User: The target is a DUF928 domain-containing protein from Desulfobacteraceae.

Target sequence: MAPLASLQTGYTTNPQPTLWWYISSGYQSKVELTINEYGVIEPVLETHIIGPPEEGISRINLKDHGVTLKPNAEYEWFIVIVPLPSERSADFLGSATIMYIPPDEAFQQKIENATKEELVFAYAHEGYWYDTIHHLCELISNNPDNKTYRKQRVALIDQVRLGKVKNYDKKAIEGEKAIESKKPIESVH

Starting binder: NSSSSSSFFSNSSSGFEVLISKKGGTIFVFTVPRSHHHEHHRERRRERLRLILEALKELIEEEDDEVLKLTAAFLRGQVKAELERVKR

Predicted structure:
Amino acid sequence: MAPLASLQTGYTTNPQPTLWWYISSGYQSKVELTINEYGVIEPVLETHIIGPPEEGISRINLKDHGVTLKPNAEYEWFIVIVPLPSERSADFLGSATIMYIPPDEAFQQKIENATKEELVFAYAHEGYWYDTIHHLCELISNNPDNKTYRKQRVALIDQVRLGKVKNYDKKAIEGEKAIESKKPIESVH
Amino acid sequence: NSSSSSSFFSNSSSGFEVLISKKGGTIFVFTVPRSHHHEHHRERRRERLRLILEALKELIEEEDDEVLKLTAAFLRGQVKAELERVKR
């Protein structure tokens, strides 16, 4: 189980972003969701959701939970799988950090006029991890046979070393038969 | 073959690293040492980050591989964020 996030704090232009996470098998029981603001004792959110029926990538929309992030504040979000409520040492925990960075007017105009595919690139160019991964996940959901989009998600996740999610998308890509290269590839160092 | 492209980013106590592997076996490696004490070391770091931004911009503009274009685009965004962090 892993958040679709880097080890570094990720940025979003959305004060109520959608968060994405991966689970390697079904878990149709309570999944604990917690959101904390850095430097604040009281959690912003403490709730639970029902886990997915099978392996895959799931979303959490903070708007659905009534959470609005303050601009330029750092938050940590936690997903906890509790397979044995009587033995919390058996829990699986994933966490990541997020910061809402309001876009300037020029960038706001750019994203308002962009196509769905252009949005992915626009957010990537400005380092908005959560917006980049969100729009790419949306493209994949709406175009499940598009292997380029899946290869893109694999590459982004490989870049941030989220190996388990990478293997999930690689299985979908392997349904596309690679054409044998006639040109040898030589590594330098 | 678009599956031959890859990229790697690391921001650690030892330095800032960017590795890009390109179709045809070409590898681009960018490293920027961490500045610890001196203003001109911080200035060198800022200069190197700006050079990486320009190199990534050129790579993205000339690249046909939509996978490498996206990972390079996000790497460029991360370099911009690091540059803003050290810009003081």

Every structure and outcome here is a computed prediction, not a laboratory measurement.

The first step edits the binder's alanine 73 to leucine and lysine 80 to leucine. Ala73 rests against the target's His125, and Lys80 forms a salt bridge with its Glu126. What is the predicted effect on binding?

Expert: A large decline, with no reliable pose. Leucine cannot make that salt bridge and may be too bulky at 73.

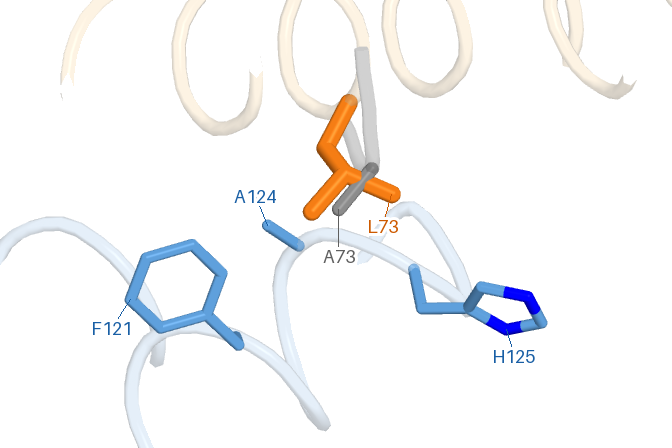
Alanine 73 to leucine near Phe121, Ala124 and His125, with the old side chain gray, the new one orange and target residues blue. Only one of the repeated predictions is pictured each time, with dashes for its possible hydrogen bonds; the text counts only contacts that most of the models share.

User: Next come glutamate 66 to methionine and leucine 70 to lysine. Glu66 makes a backbone hydrogen bond with the target's Gln152, while Leu70 contacts Val120, Phe121, Gln152 and Leu156. Where does this variant stand?

Expert: Far behind the starting design in the prediction, without a dependable pose. Burying a charge in that greasy patch is probably costly.

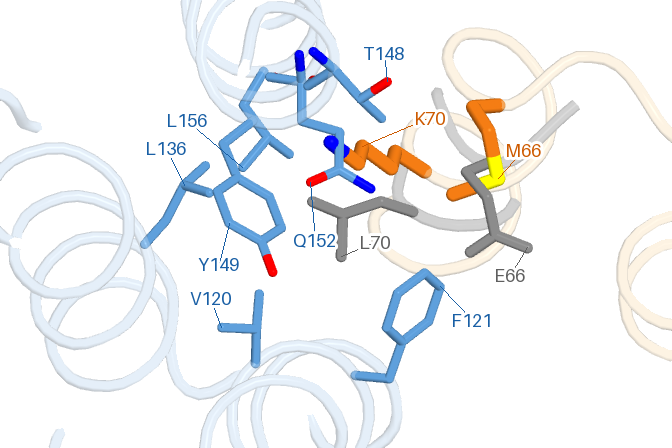
Leucine 70 to lysine and glutamate 66 to methionine, overlaid on the earlier pose near Val120, Gln152 and Leu156.

User: Are serine 2 to threonine and leucine 70 to alanine an improvement or a regression? Ser2 grazes the target's Lys151, and Leu70 fills that same patch.

Expert: A large predicted regression, and the placement is uncertain. Alanine likely leaves the patch unfilled.

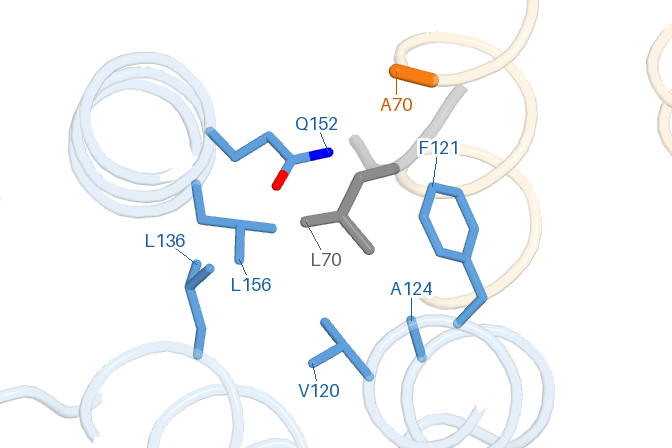
Leucine 70 to alanine, overlaid on the earlier pose near Val120, Phe121 and Leu156.

User: Take phenylalanine 8 to glutamine, valine 67 to methionine, phenylalanine 74 to methionine and leucine 75 to valine. On the target, Phe8 brushes Gln159, Val67 meets Lys151 and Gln152, Phe74 meets Ala124, Gly127, Trp129 and Leu156, and Leu75 meets Gln159. Is this harmful?

Expert: Yes, likely harmful. The binder shifts: Met67 trades Gln152 for Ala155, Met74 adds Thr132, Val75 keeps Gln159, and Gln8 has no lasting contact. The binder's Thr71 loses Ala155 and Leu156. Flexible methionine may fit less snugly than the ring at 74.

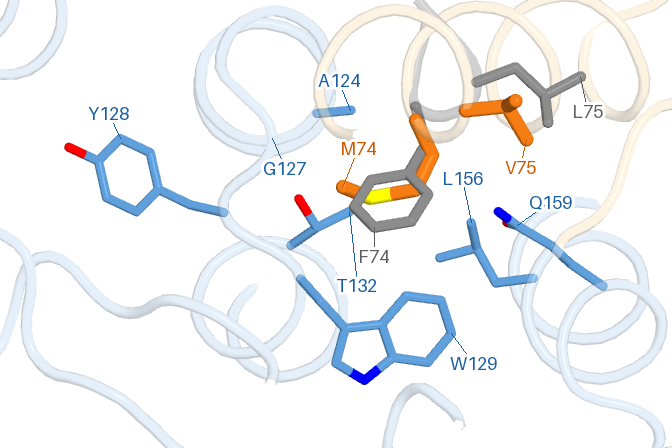
Phenylalanine 74 to methionine and leucine 75 to valine, near Trp129, Leu156 and Gln159.

User: Do serine 12 to aspartate, threonine 31 to leucine, glycine 77 to lysine and alanine 81 to arginine raise affinity? The first two lack stable contacts, Gly77 skims the target's Ala124 through Gly127, and Ala81 grazes its Tyr11.

Expert: No, predicted affinity is much poorer, with no trustworthy pose. There may be no room for lysine at 77.

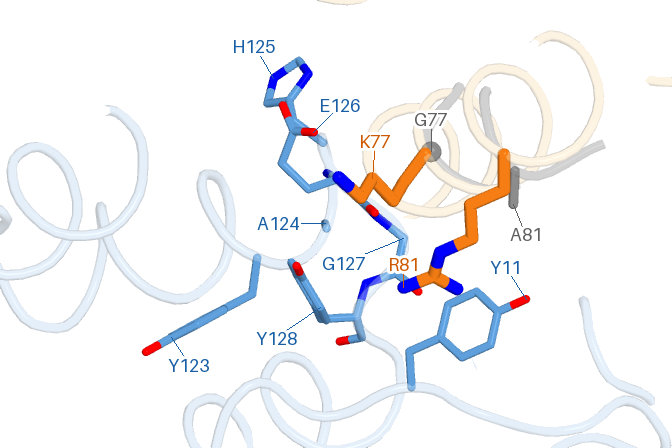
Glycine 77 to lysine and alanine 81 to arginine, overlaid on the earlier pose near Tyr11, His125 and Glu126.

User: Now serine 4 to alanine, phenylalanine 9 to alanine, threonine 71 to valine and arginine 76 to glutamate. Ser4 is free, Phe9 touches the target's Gln159, Thr71 its Ala155 and Leu156, and Arg76 just reaches His125. The predicted effect?

Expert: Negligible. In a shifted pose, Val71 meets Ala155 and Gln159, and the binder's Glu76 and Lys80 hydrogen-bond to His125. Ala9 loses contact, and Phe74 leaves Ala124 and Gly127, so gains and losses may cancel.

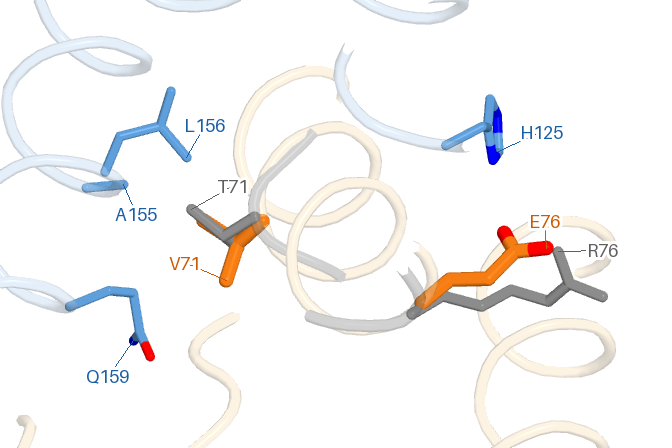
Threonine 71 to valine and arginine 76 to glutamate, near His125, Ala155 and Gln159.

User: Where do threonine 71 to proline, alanine 73 to valine, phenylalanine 74 to lysine and leucine 75 to phenylalanine leave us? These helix residues touch the target's Ala155, His125, Trp129 and Gln159, respectively.

Expert: Far behind in predicted binding, with no settled pose. Proline may kink the helix, and lysine suits the nonpolar site at 74 poorly.

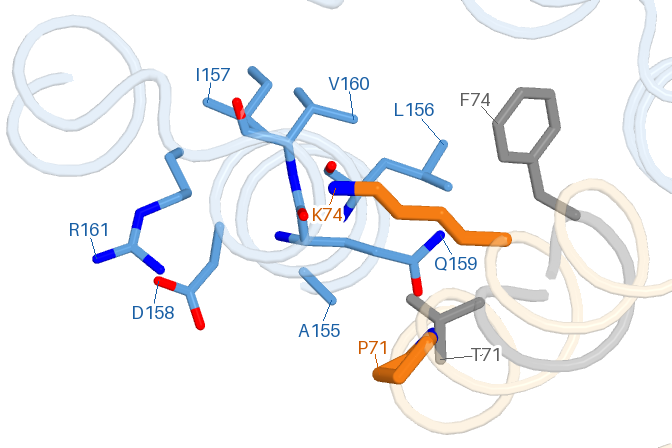
Phenylalanine 74 to lysine and threonine 71 to proline, overlaid on the earlier pose near Leu156, Gln159 and Val160.

User: Consider valine 32 to methionine and arginine 76 to tyrosine. Val32 has no regular contact, and Arg76 brushes the target's His125. Improvement or regression?

Expert: A predicted improvement, making this the best design so far. Tyr76 lies against His125, plausibly ring to ring, while Met32 stays free. As the pose moves, the binder's Ala73 gains Phe121, Phe74 gains Gln159, and Ile27 makes a backbone hydrogen bond with Gln159. Ile60 leaves His125, and Thr71 leaves Ala155 and Leu156. Tyrosine is the likelier cause, though it is not tested alone.

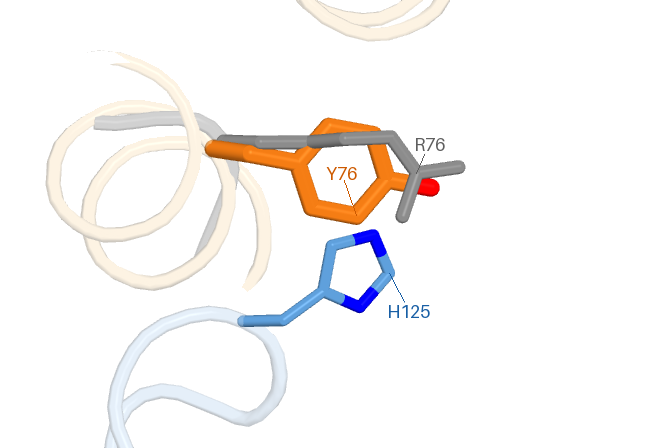
Arginine 76 to tyrosine beside His125.

User: On that design, are isoleucine 27 to threonine, valine 67 to histidine, leucine 70 to tryptophan and glycine 77 to glutamine harmful? Ile27 bonds to the target's Gln159, Val67 touches Lys151 and Gln152, Leu70 touches Val120, Gln152 and Leu156, and Gly77 skims Ala124 through Gly127.

Expert: Yes, likely very harmful, and no convincing pose emerges. Larger side chains at 70 and 77 may crowd the helix off the target.

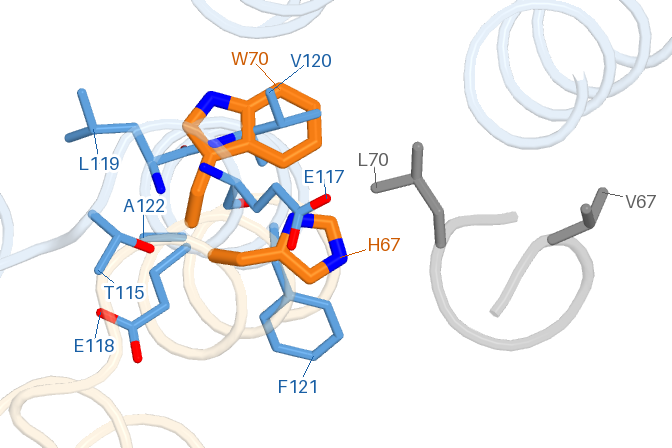
Leucine 70 to tryptophan and valine 67 to histidine, overlaid on the earlier pose near Val120 and Phe121.

User: Do phenylalanine 8 to tyrosine and phenylalanine 9 to valine improve affinity? Neither loop residue now holds the target.

Expert: No, predicted affinity is about equal. The replacements also make no lasting contact, which probably explains it.

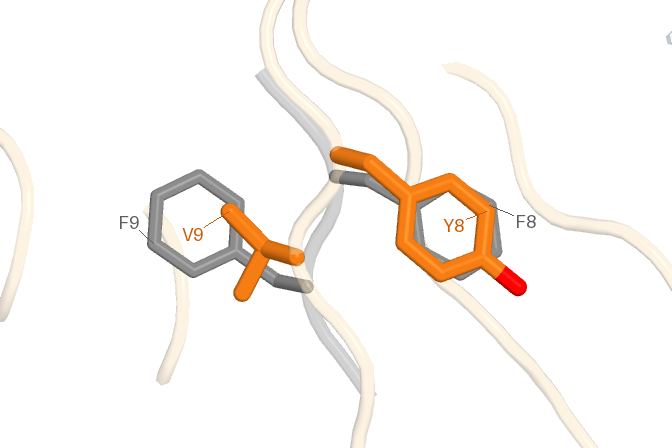
Phenylalanine 8 to tyrosine and phenylalanine 9 to valine, with the old binder overlaid on the new pose and no target residue nearby.

User: Next are leucine 70 to isoleucine and phenylalanine 74 to glutamate. Leu70 sits in its patch, and Phe74 touches the target's Trp129, Leu156, Gln159 and Val160. The predicted effect?

Expert: Decline. Ile70 adds Phe121, while Glu74 hydrogen-bonds to Gln159 but loses Val160. The binder shifts, with Ile27 and Leu75 releasing Gln159 and Thr71 gaining Ala155 and a backbone bond to Gln159. A charge beside Trp129 and Leu156 probably costs more than those bonds repay.

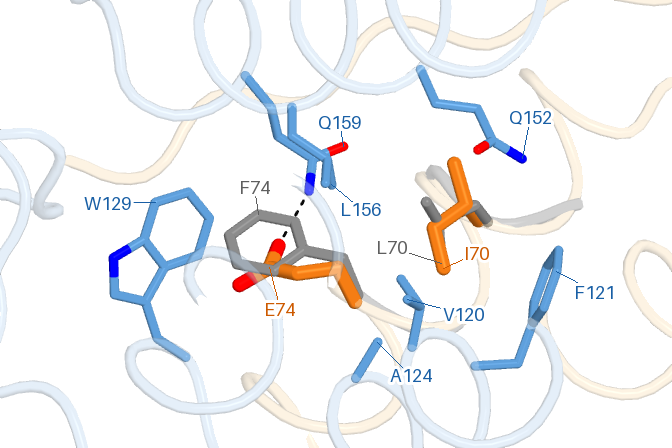
Leucine 70 to isoleucine and phenylalanine 74 to glutamate, near Phe121, Trp129, Leu156 and Gln159.

User: How do glutamate 66 to asparagine, leucine 70 to isoleucine, leucine 75 to tryptophan and alanine 81 to arginine compare? The originals touch the target's Gln152, the Val120 patch, Gln159 and, faintly, Tyr11.

Expert: Level with the best design so far, as modelled. Asn66 and Trp75 keep the old contacts, and Ile70 adds Phe121. Arg81 leans on the target's Tyr11 and hydrogen-bonds to Tyr128 and the Glu126 backbone, yet these additions bring no net gain. Isoleucine seems tolerated, pointing to Glu74 in the previous step.

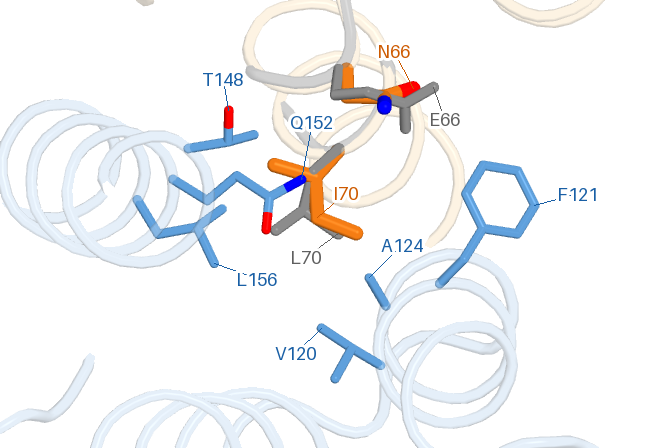
Leucine 70 to isoleucine and glutamate 66 to asparagine near Val120, Phe121 and Gln152, with the old binder overlaid on the new pose.

User: Take phenylalanine 9 to valine, phenylalanine 30 to proline, threonine 71 to leucine and alanine 81 to arginine. Both phenylalanines are free, Thr71 touches the target's Gln159, and Ala81 grazes its Tyr11. Improvement or regression?

Expert: A predicted improvement, and all four edits carry forward. Arg81 again engages the target's Tyr11, Glu126 and Tyr128, Leu71 keeps Gln159, and Val9 and Pro30 remain free. The pose shifts, breaking Ile27's bond. Leucine may steady the helix, but no single edit can take the credit.

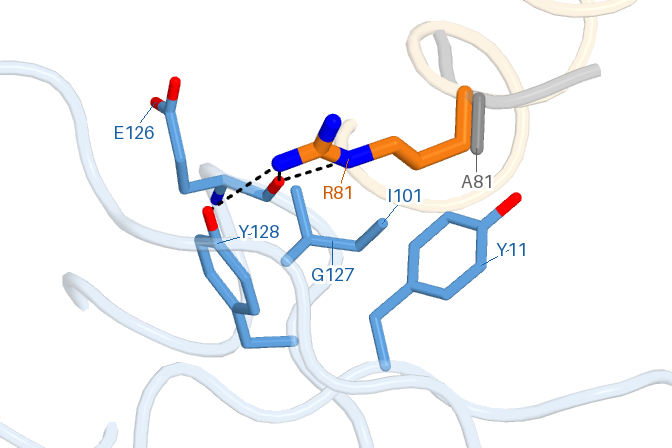
Alanine 81 to arginine near Tyr11, Glu126 and Tyr128.

User: Are glycine 15 to serine and phenylalanine 28 to tyrosine harmful? Neither loop residue keeps a target contact.

Expert: No, likely neutral. The pose moves, but neither replacement engages the target.

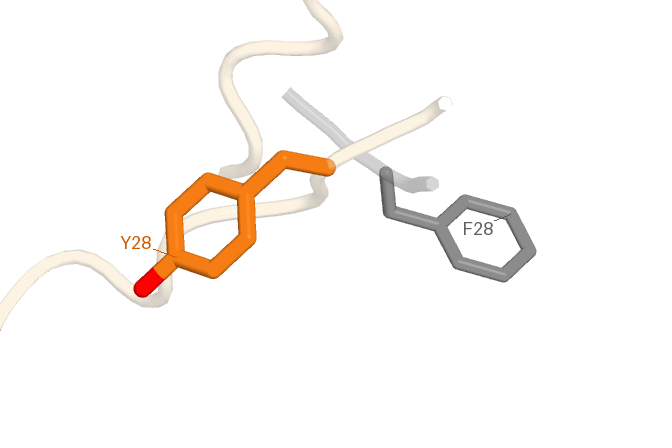
Phenylalanine 28 to tyrosine, with the old binder overlaid on the new pose and no target residue nearby.

User: Do serine 7 to valine and glutamate 66 to proline raise affinity? Ser7 is now free, and Glu66 has its backbone bond with the target's Gln152.

Expert: No, expected affinity is about equal. In a shifted pose, Val7 brushes Gln159, and Pro66 adds Thr148 while keeping the bond, which evidently does not need glutamate's side chain.

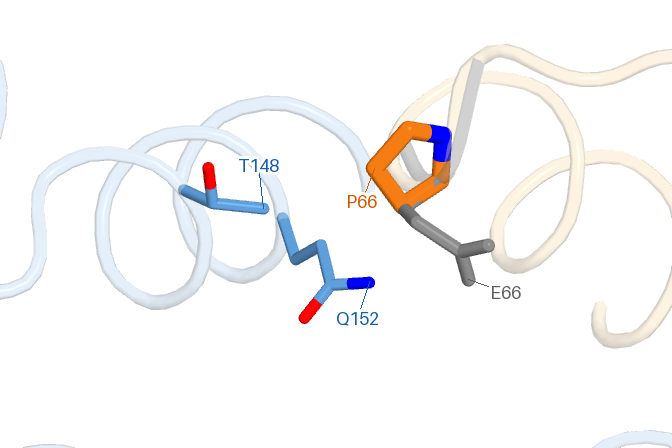
Glutamate 66 to proline near Thr148 and Gln152.

User: Now lysine 69 to leucine, leucine 70 to phenylalanine, lysine 80 to valine and arginine 81 to lysine. Lys69 grazes the target's Phe121, Leu70 touches Val120 and Gln152, Lys80 pairs with Glu126, and Arg81 holds Tyr11, Glu126 and Tyr128. The predicted effect?

Expert: A decline. The binder moves, and Leu69 takes up Phe121 as Ile60 loses it. Phe70 adds Ala124, Thr132, Leu136 and Leu156. However, Val80 gives up the salt bridge, and Lys81 touches the target's Tyr11 and Gly127 without hydrogen bonds. Those polar losses may outweigh the extra packing.

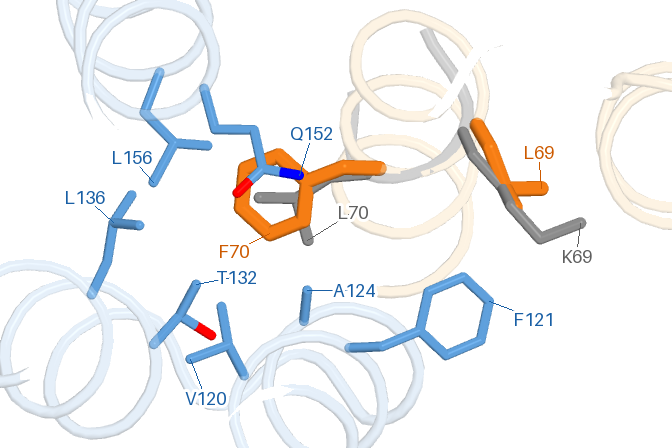
Leucine 70 to phenylalanine and lysine 69 to leucine, near Phe121, Leu136 and Leu156.

User: Which design is best overall, and what does this target want?

Expert: The best adds Val9, Pro30, Met32, Leu71, Tyr76 and Arg81 to the starting binder. It is predicted to bind far better, with a confidently modelled interface.

Final binder: NSSSSSSFVSNSSSGFEVLISKKGGTIFVPTMPRSHHHEHHRERRRERLRLILEALKELIEEEDDEVLKLLAAFLYGQVKRELERVKR

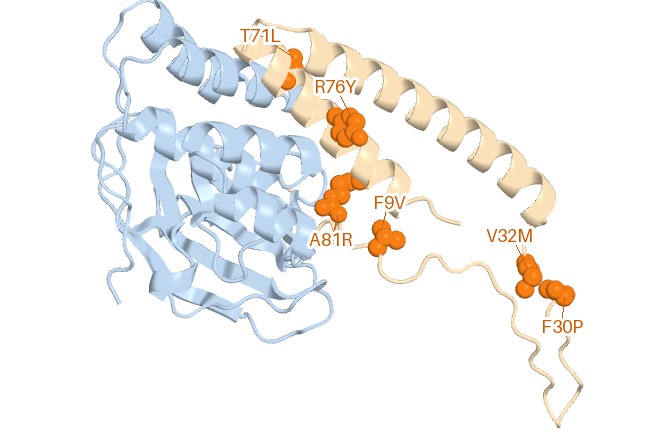
The final complex, with the target pale blue, the binder pale orange and the changed side chains as orange spheres.

The predictions favor an interface carried by the binder's second helix. They prefer leucine or isoleucine at 70 against the target's Val120 and Gln152, and phenylalanine at 74 against Trp129, Leu156 and Val160. Val67 covers the target's Lys151 and Gln152, and leucines at 71 and 75 flank its Gln159. Further along, the favored design has tyrosine at 76 on the target's His125, lysine at 80 pairing with Glu126, and arginine at 81 reaching Tyr11 and Tyr128.

They disfavor charge at 70 or 74, very small or bulky residues at 70, anything larger at 73 or 77, proline at 71, and loss of Lys80. Position 66 and several loop positions look tolerant. Every step combines edits, so each of these preferences is an inference.